Mutational analysis of a nanobody against a DUF7696 family protein

The starting design is a nanobody (VHH) that lies against a helix of its target, a DUF7696 family protein from Geminicoccus, using CDR1, CDR3 and one face of its framework. All structures and effects on binding described here come from calculation rather than experiment. Residues are numbered sequentially along each chain, not by an antibody scheme.

Target: MTGIKVRSELSDEPVDIYSEAWRHECECRYVLDGLHSKESRNRWLYGSPDGAQPADGNFPRGCVAKIRGVEAADRIKAGVLDIIQSRKTRAAASS

Starting design: DVQLQASGGGSVQAGGSLRLSCVASQNLSNIFFSGWYRQVPGSQRERVALITRASPIYAGSVEGRFTISRDNAKNSIYLQMNNLKPEDSAVYYCRALAKGDYWGQGTQVTVSS

Predicted starting complex, target first:
């Protein structure tokens, strides 16, 4: 049934589980929680541990920047950082 | 509804300078990345410059020549482009990655030899 909602870590509000916003957040959560270092997350998104754009602009095979474009990888990176910040804010408030 | 308005493009000879501006229609809170991408027809968009929480990130091809800056009071970001080269010719798009993902409409930069 449409209208099934879950609490978003990105918006801190209920979001529809079938929305693009939730699908995007799920991908960000997978990257953050499934890849346990900054270096492994950068490798997933950009094909290198530092996340640097190659000099020739040709990202390595298998990373998000190569497959879907650097703008898509950047959006996921921003979502991961947003979740990290949100979790830090909640942890500070609970003390 | 947030809109980004890009401006400052134009034609310039190689070695010249341009300053691009991008103005948001309202204040954006919790901006994680903001900056500029560029695209020539038939190619993927290239990241040119981003303001992050750390140091700005530049494409290697523009480092030392381009400077990105932000004016929060004017809801604006800027790209100062010096020593322009013909390969810098592209449509330049500004972007703000905040709670939402917002793009400007693009501004054409043409550098002639």
């Amino acid at each position: 049934m449409t209208g099934i909602k879950v609490r978003s870590e990105l918006s801190d509000e209920p979001v529809d589980i079938y929305s693009e916003a939730w699908r995007h957040e799920c991908e960000c959560r997978y990257v953050l929680d499934g890849l346990h270092s900054k270096e492994s997350r950068n490798r997933w998104l950009y094909g290198s541990p530092d996340g640097a754009q190659p000099a020739d602009g040709n990202f390595p095979r298998g990373c998000v920047a190569k497959i879907r474009g650097v703008e898509a990888a950047d959006r996921i990176k921003a979502g991961v950082l947003d979740i990290i910040q949100s979790r830090k804010t909640r942890a500070a408030a609970s003390s | 509804d947030v809109q980004l308005q890009a401006s400052g493009g134009g034609s310039v000879q190689a070695g010249g300078s341009l300053r691009l501006s991008c103005v948001a229609s309202q204040n954006l809170s919790n901006i994680f990345f903001s900056g500029w991408y560029r695209q020539v027809p038939g190619s993927q968009r290239e990241r040119v410059a981003l303001i992050t929480r750390a140091s700005p990130i530049y494409a290697g091809s523009v480092e030392g020549r381009f400077t990105i800056s932000r004016d929060n009071a004017k809801n604006s970001i800027y790209l100062q482009m010096n020593n322009l080269k013909p390969e810098d010719s592209a449509v330049y798009y500004c972007r703000a990655l905040a709670k939402g993902d917002y793009w400007g409409q693009g501004t054409q930069v043409t550098v002639s030899s």

In the binder's CDR1, Phe32 rests on target Leu81 and Asp82, and Phe33 on Lys77, Ala78 and Leu81. In CDR3, Leu97 lies over target Asp74, Arg75 and Ala78, while Asp101 forms a salt bridge with Arg75. Binder Tyr37, Arg95 and Trp103 gather around target Glu71. Target Asp74 takes a hydrogen bond from Tyr37 and a salt bridge from binder Arg47, which also contacts target Gln53 and Val70. Each variant is made from the best design so far, called the current lead, and every mutation is in the binder.

The first variant changes Ile31 to Val, Ala54 to Ser and Leu97 to Phe. Of the old residues, only Leu97 has steady contacts, with target Asp74, Arg75 and Ala78. The variant is a poorer predicted binder. It cannot be placed reliably on the target, so no contacts are available to explain why.

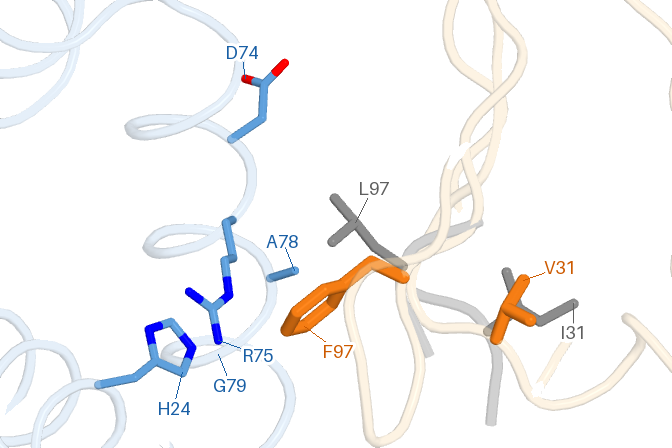
Leu97 to Phe and Ile31 to Val are overlaid on the earlier pose, with old side chains in gray, new ones in orange, and target His24, Asp74, Arg75 and Ala78 in blue. Here and below, any dashes link polar atoms that lie close in one sampled model; the text goes by what most predictions agree on, which may be fewer bonds.

Ala54 to Ser and Leu97 to Phe are next applied with Ile31 left alone, again replacing the leucine on the target helix. The modelled interface deteriorates. Ser54 finds no partner, while Phe97 reaches target His24 and keeps Arg75 but gives up Asp74 and Ala78. In this setting, the exchange apparently does not pay.

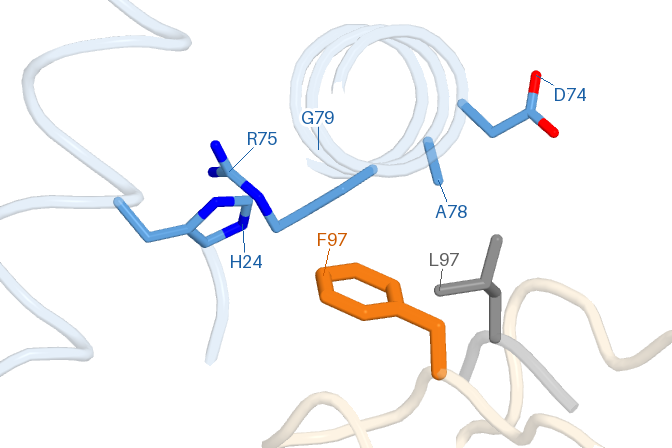
Leu97 to Phe is shown with target His24, Asp74, Arg75 and Ala78.

Another variant combines Leu97 to Phe with Pro56 to Ile and Ile57 to Leu, at two CDR2 positions that have no steady contacts. It is a much better predicted binder and becomes the current lead. The pose shifts: Leu57 meets target Leu81, and Phe97 sits against His24 and Arg75. Binder Phe32 leaves target Asp82 and gains Leu10, Phe33 gains Arg75, and Ala54 now engages Asp82 and Gln85. The hydrophobic pairing of two leucines, perhaps aided by a backbone freed from proline, may help seat CDR2 on the helix, although no single mutation can be credited.

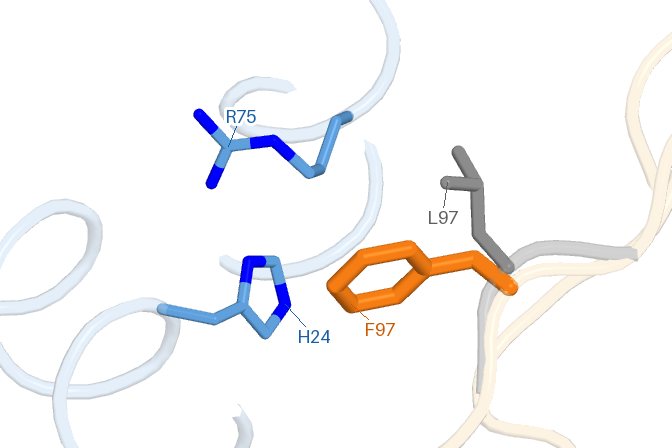
Leu97 to Phe is shown beside target His24 and Arg75, with the old binder overlaid on the new pose.

From this lead, Ala54 to Ser is tried with Phe97 to Leu and Lys99 to Asn. Ala54 touches target Asp82 and Gln85, Phe97 touches His24 and Arg75, and Lys99 grazes Glu20. The calculation strongly disfavors the combination. Ser54 adds a hydrogen bond to Asp82, but Leu97 retains only Arg75, and Asn99 has no steady contact. Losing the aromatic ring against His24 is a plausible cost in this pose.

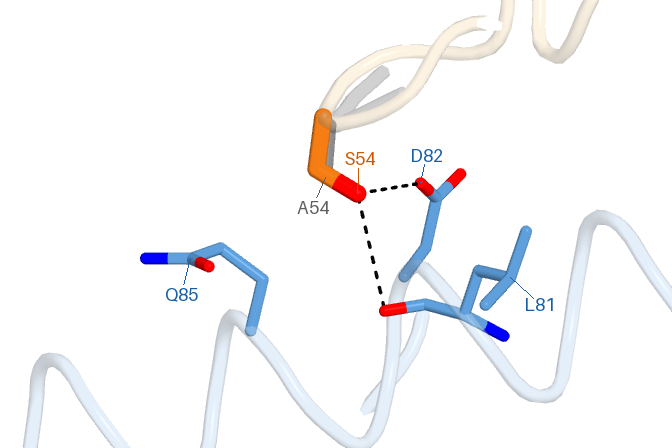
Ala54 to Ser is shown with target Leu81, Asp82 and Gln85.

Phe32 to Val and Leu57 to Met alter the ring that covers target Leu10 and Ala21 and the leucine that meets Leu81. The modelled interface deteriorates sharply. Val32 only brushes target Ala78 and Asp82, and Met57 scarcely reaches Lys77. Binder Thr52 and Arg53 lose their hydrogen bonds to Asp82, while the framework gains contact with Val70 and Glu71. Weakening both hydrophobic patches seems to loosen the polar contacts of CDR2 as well.

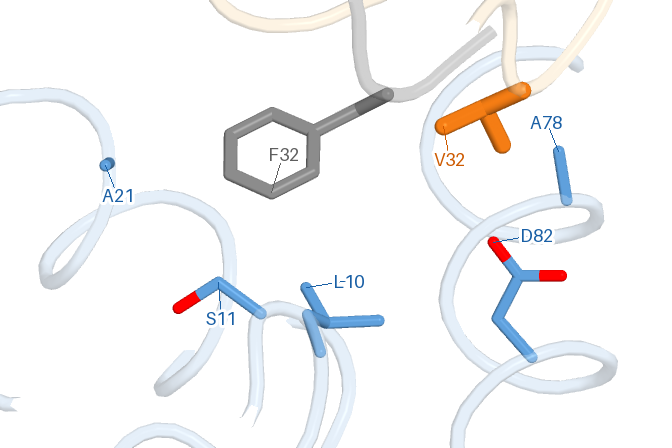
Phe32 to Val is shown with target Leu10, Ala21, Ala78 and Asp82.

Within CDR2, the next variant changes Leu50 to Gly, Thr52 to Asn and Ser55 to Thr. Leu50 lies against target Asp74, Thr52 touches Ala78 and hydrogen-bonds to Asp82, and Ser55 lightly contacts Leu81 and Asp82. The set is predicted to be highly damaging, and no dependable pose emerges. Glycine removes a packing side chain and asparagine changes the hydrogen-bond geometry, either of which could contribute.

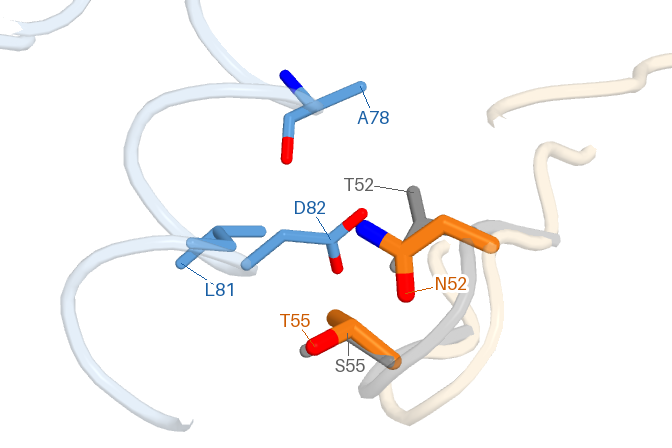
Ser55 to Thr and Thr52 to Asn are overlaid on the earlier pose beside target Ala78, Leu81 and Asp82.

Arg53 to Trp and Ala54 to Pro replace two residues whose backbones hydrogen-bond to target Asp82. The result is a far poorer predicted binder. It adopts a different pose, with Trp53 against target Arg29, Tyr30, Asp33 and Gly34, and Pro54 out of steady contact. Proline has no amide hydrogen to offer a carboxylate, and the large indole may draw the loop toward another surface.

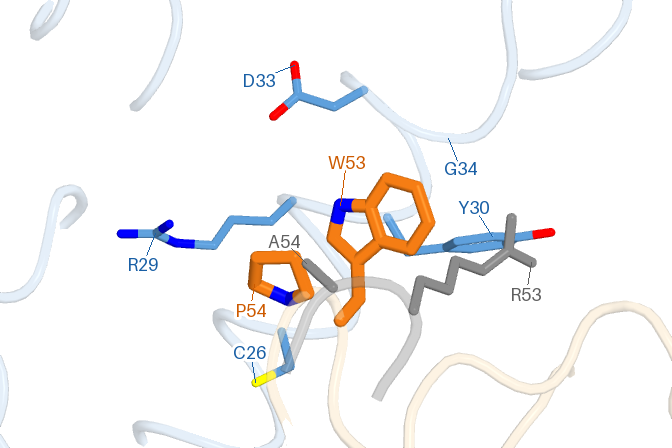
Arg53 to Trp and Ala54 to Pro are shown near target Arg29, Tyr30, Asp33 and Gly34, with the old binder overlaid on the new pose.

In CDR3, Phe97 to Tyr is paired with Gly100 to Arg. Phe97 contacts target His24 and Arg75, whereas Gly100 has no steady partner. The modelled interface improves, and both mutations pass into the current lead. Tyr97 preserves the ring contacts and adds a hydrogen bond to target Glu20, and binder Phe32 gains His24. The hydroxyl is a likely contributor, but Arg100, though it makes no steady contact, could act through charge or loop shape.

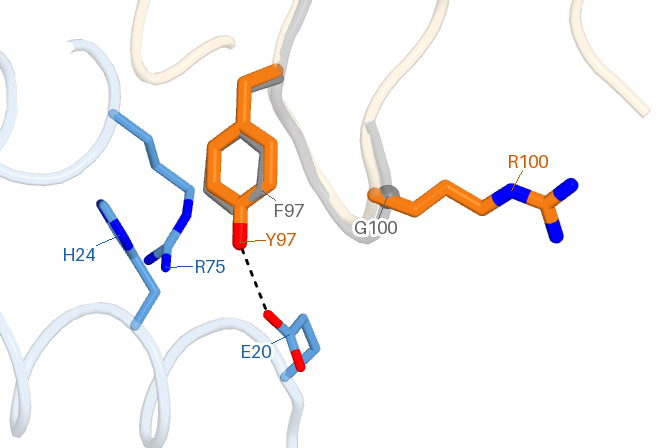
Phe97 to Tyr and Gly100 to Arg are shown with target Glu20, His24 and Arg75.

The following variant carries Arg53 to Ala, Ala54 to Gln and Lys99 to Arg. The first two positions hold target Asp82 through their backbones, and Lys99 just reaches Glu20. The calculation weighs heavily against it. Both backbone bonds survive, and Gln54 adds hydrogen bonds to target Ser86 and the Asp82 backbone, but Arg99 has no steady contact and binder Leu57 loses Leu81. Extra polar contacts, which compete with water, may be poor compensation for lost hydrophobic packing.

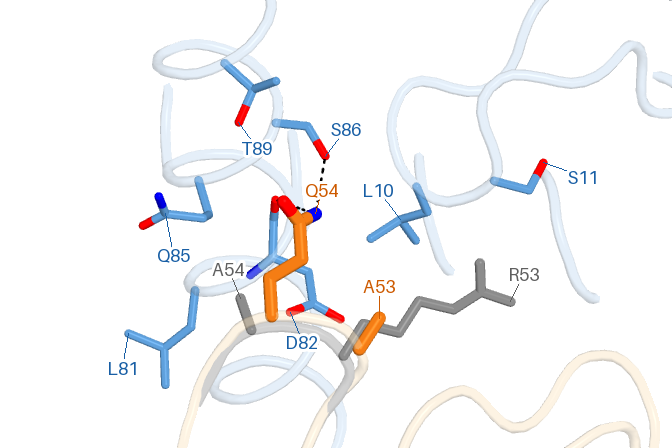
Ala54 to Gln and Arg53 to Ala are shown with target Leu10, Leu81, Asp82, Gln85 and Ser86.

Arg53 to Ala is then combined with Tyr97 to Arg. Arg53 bonds through its backbone to target Asp82, and Tyr97 contacts Glu20, His24 and Arg75. This pair is predicted to be very harmful, leaving the binder's placement uncertain. An arginine at position 97 would put positive charge beside target Arg75 in place of a ring, which may be part of the cause.

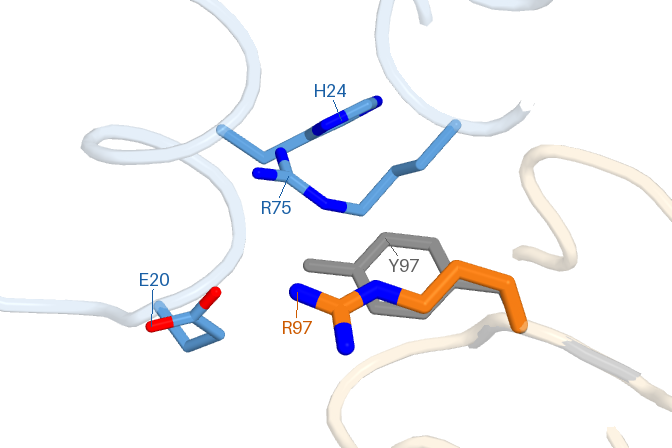
Tyr97 to Arg is overlaid on the earlier pose beside target Glu20, His24 and Arg75.

Arg53 to Tyr and Leu57 to Ile change residues that contact target Asp82 and Leu81, respectively. The variant is a much poorer predicted binder, with no well-defined pose. Isoleucine branches closer to the backbone than leucine and might fit Leu81 less well, but its effect cannot be separated from that of the tyrosine.

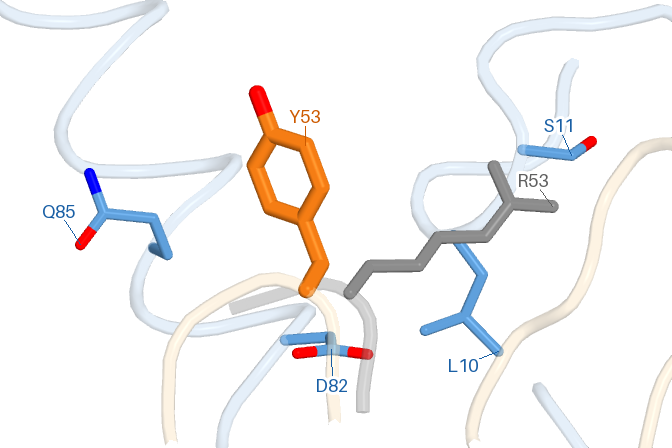
Arg53 to Tyr is shown with target Leu10, Ser11, Asp82 and Gln85.

Phe33 to Trp and Leu57 to Tyr enlarge two side chains, the first resting on target Arg75 and Ala78 and the second on Leu81. They are strongly disfavored by the calculation, which settles on no reliable arrangement. Both positions face the helix, where there may be little room for added bulk.

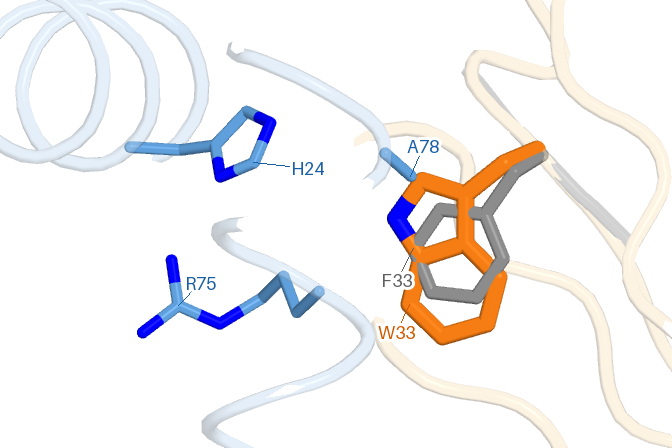
Phe33 to Trp is overlaid on the earlier pose beside target His24, Arg75 and Ala78.

At the same positions, Phe33 to Tyr and Leu57 to Ile again alter the contacts with target Arg75, Ala78 and Leu81. The predicted damage is severe, and the pose is unresolved. A hydroxyl may be hard to accommodate against the helix, or the changed branching at position 57 may be responsible.

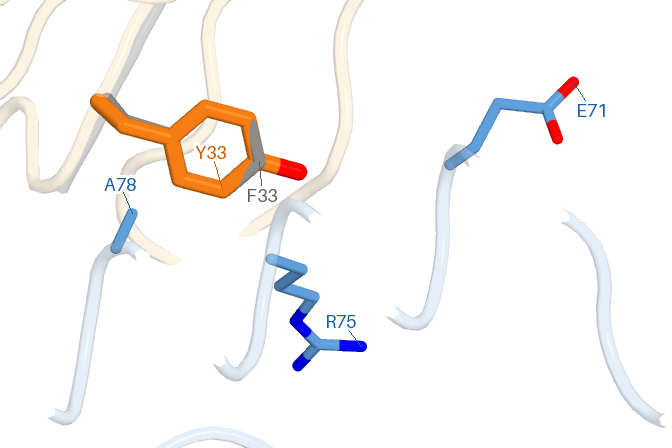
Phe33 to Tyr is shown with target Glu71, Arg75 and Ala78.

Next come Phe32 to Leu and Thr52 to Gln. Phe32 covers target Leu10, Ala21 and His24, while Thr52 touches Ala78 and bonds to Asp82. The modelled interface deteriorates greatly. In a shifted pose, Leu32 meets target Tyr46 and Gln52 bonds to the Asp74 backbone. Binder Arg47 and Leu50 no longer pack against Asp74, and Arg53 loses its bond to Asp82. The broad ring and the short threonine probably help fix the binder's position along the helix.

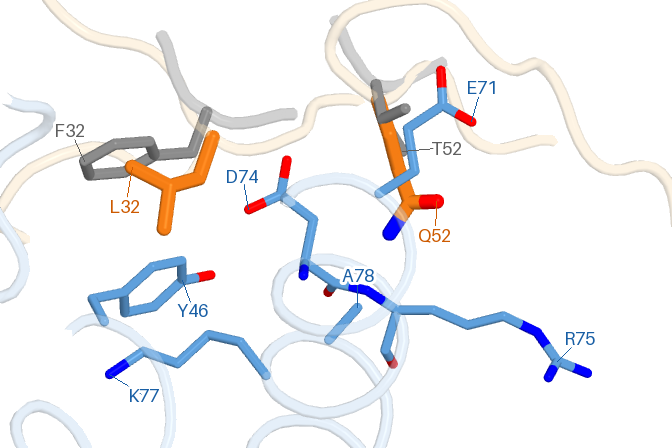
Phe32 to Leu and Thr52 to Gln are shown near target Tyr46, Asp74 and Ala78, with the old binder overlaid on the new pose.

Leu50 to His and Tyr97 to Phe replace the leucine against target Asp74 and remove the hydroxyl that bonds to Glu20. Together they give a far poorer predicted binder, for which no pose can be trusted. Because an earlier lead accommodates Phe97, suspicion falls more on the rigid, polar histidine ring.

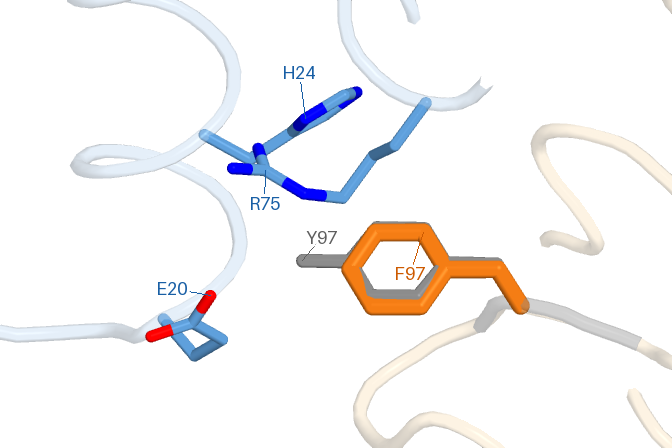
Tyr97 to Phe is overlaid on the earlier pose beside target Glu20, His24 and Arg75.

Arg53 to Tyr and Leu57 to Ile, at the contacts with target Asp82 and Leu81, are also tried with Ile56 to Ala, at a position without steady contact. The combination is predicted to be very harmful. Its placement is indeterminate, so trimming position 56 evidently does not offset the other two mutations.

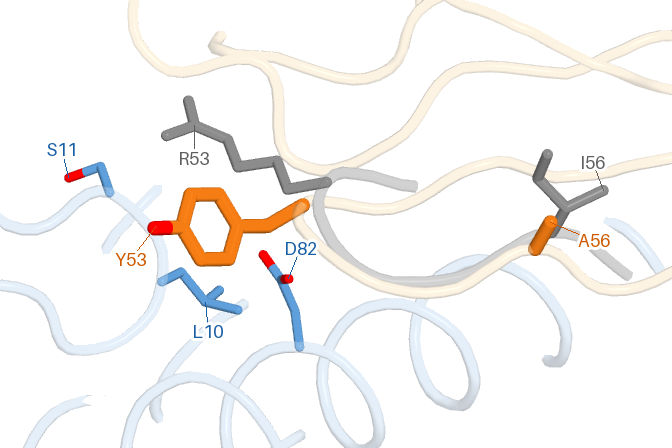
Arg53 to Tyr and Ile56 to Ala are shown with target Leu10, Ser11 and Asp82.

Another variant joins Leu57 to Ile with Arg95 to Glu and Tyr97 to Ile. Leu57 touches target Leu81, Arg95 lies against Glu71 and bonds to its backbone, and Tyr97 contacts Glu20, His24 and Arg75. The calculation strongly disfavors it and yields no credible pose. Glu95 would be expected to repel target Glu71, and the loss of the ring at position 97 may compound this.

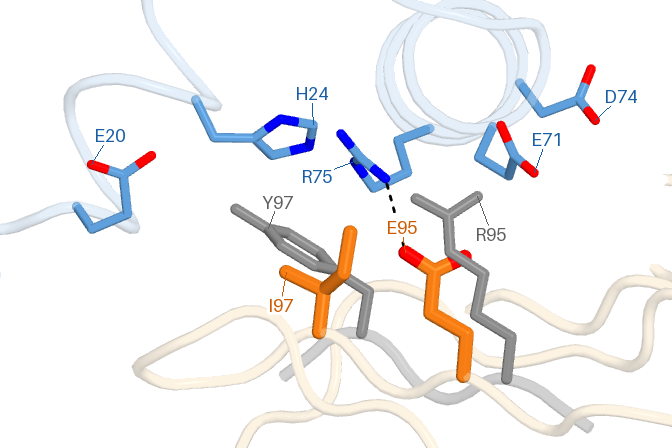
Arg95 to Glu and Tyr97 to Ile are shown with target Glu20, His24, Glu71 and Arg75.

Ile31 to Val and Ala54 to Ser are then applied to the current lead. Ile31 has no steady contact, while Ala54 touches target Asp82 and Gln85 and bonds to Asp82 through its backbone. The pair is predicted to be advantageous and is carried forward. Ser54 keeps those contacts and adds a side-chain hydrogen bond to Asp82, whereas Val31 remains without a partner. The serine is thus the likelier contributor. Both mutations also occur in the first variant, which suggests that their value depends on CDR2 already lying beside Asp82.

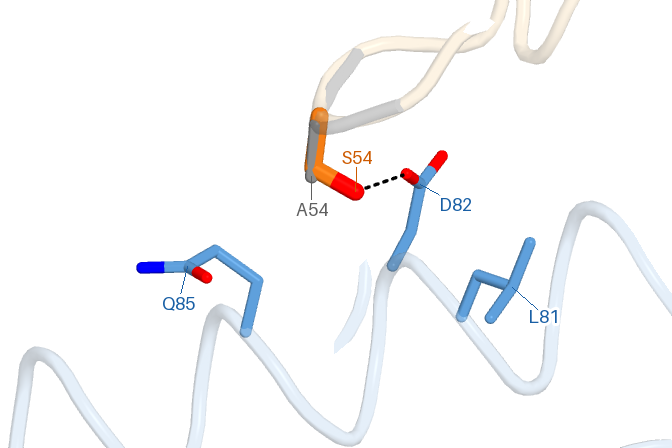
Ala54 to Ser is shown against target Leu81, Asp82 and Gln85.

Phe32 to Tyr and Arg95 to Gln modify the ring on target Leu10, Ala21 and His24 and the arginine that holds Glu71. This variant is a poorer predicted binder. Tyr32 retains only Leu10, and Gln95 has no steady contact. Salt bridges appear from binder Arg45 to target Glu71 and from binder Asp101 to target Arg75, but they seemingly do not make up for the lost packing and hydrogen bond.

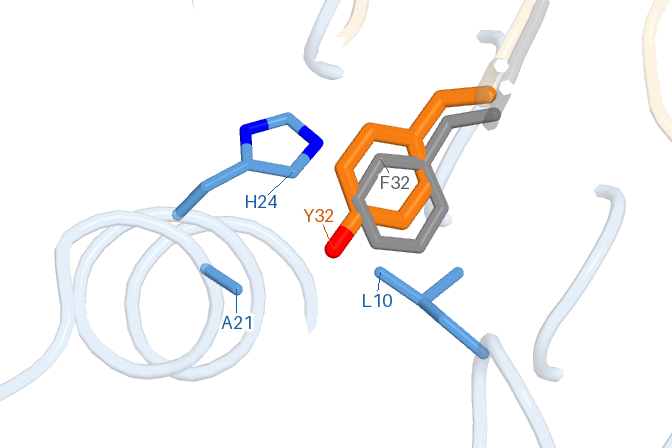
Phe32 to Tyr is shown with target Leu10, Ala21 and His24.

The best design overall carries Ile31 to Val, Ala54 to Ser, Pro56 to Ile, Ile57 to Leu, Leu97 to Tyr and Gly100 to Arg. It is a far better predicted binder than the starting design, and its interface is modelled with confidence.

Final design: DVQLQASGGGSVQAGGSLRLSCVASQNLSNVFFSGWYRQVPGSQRERVALITRSSILYAGSVEGRFTISRDNAKNSIYLQMNNLKPEDSAVYYCRAYAKRDYWGQGTQVTVSS

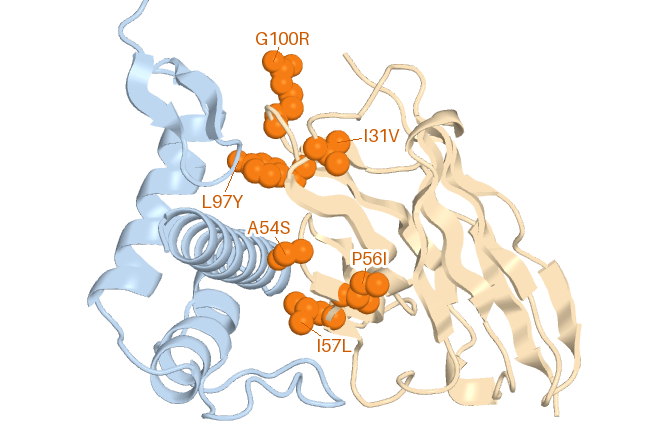
The whole final complex is shown with the target in pale blue, the binder in pale orange, and side chains that differ from the start as orange spheres.

The predictions favor a binder that follows the target helix from Glu71 to Gln85 and also covers the neighboring patch of Leu10, Ala21 and His24. Phenylalanine is the preferred residue at binder position 32, on that patch, and at 33, over target Arg75 and Ala78. Leucine suits position 50, against Asp74, and position 57, against Leu81. Once CDR2 is seated, an aromatic ring at 97 is favored against His24 and Arg75. Tyrosine serves there, although its hydrogen bond to Glu20 is absent from the final model and should not be relied upon.

The acidic residues of the helix are best supplied with polar partners and close packing: binder Tyr37, Arg95 and Trp103 around Glu71, Tyr37 and Arg47 at Asp74, and the small hydroxyl side chains of Thr52 and Ser54 at Asp82, supported by the backbone at 53 and 54. Binder Arg53 also bonds to the backbone of target Leu10 in the final model, and every variant replacing it is disfavored. The calculations likewise discourage proline or longer side chains in the Asp82 cluster, added bulk at 33, substitutes for Phe32, Leu50, Leu57 or Arg95, and loss of the ring at 97. Since the mutations come in groups, these preferences are inferences, but together they favor preserving the hydrophobic contacts and adding hydrogen bonds only where that packing stays intact.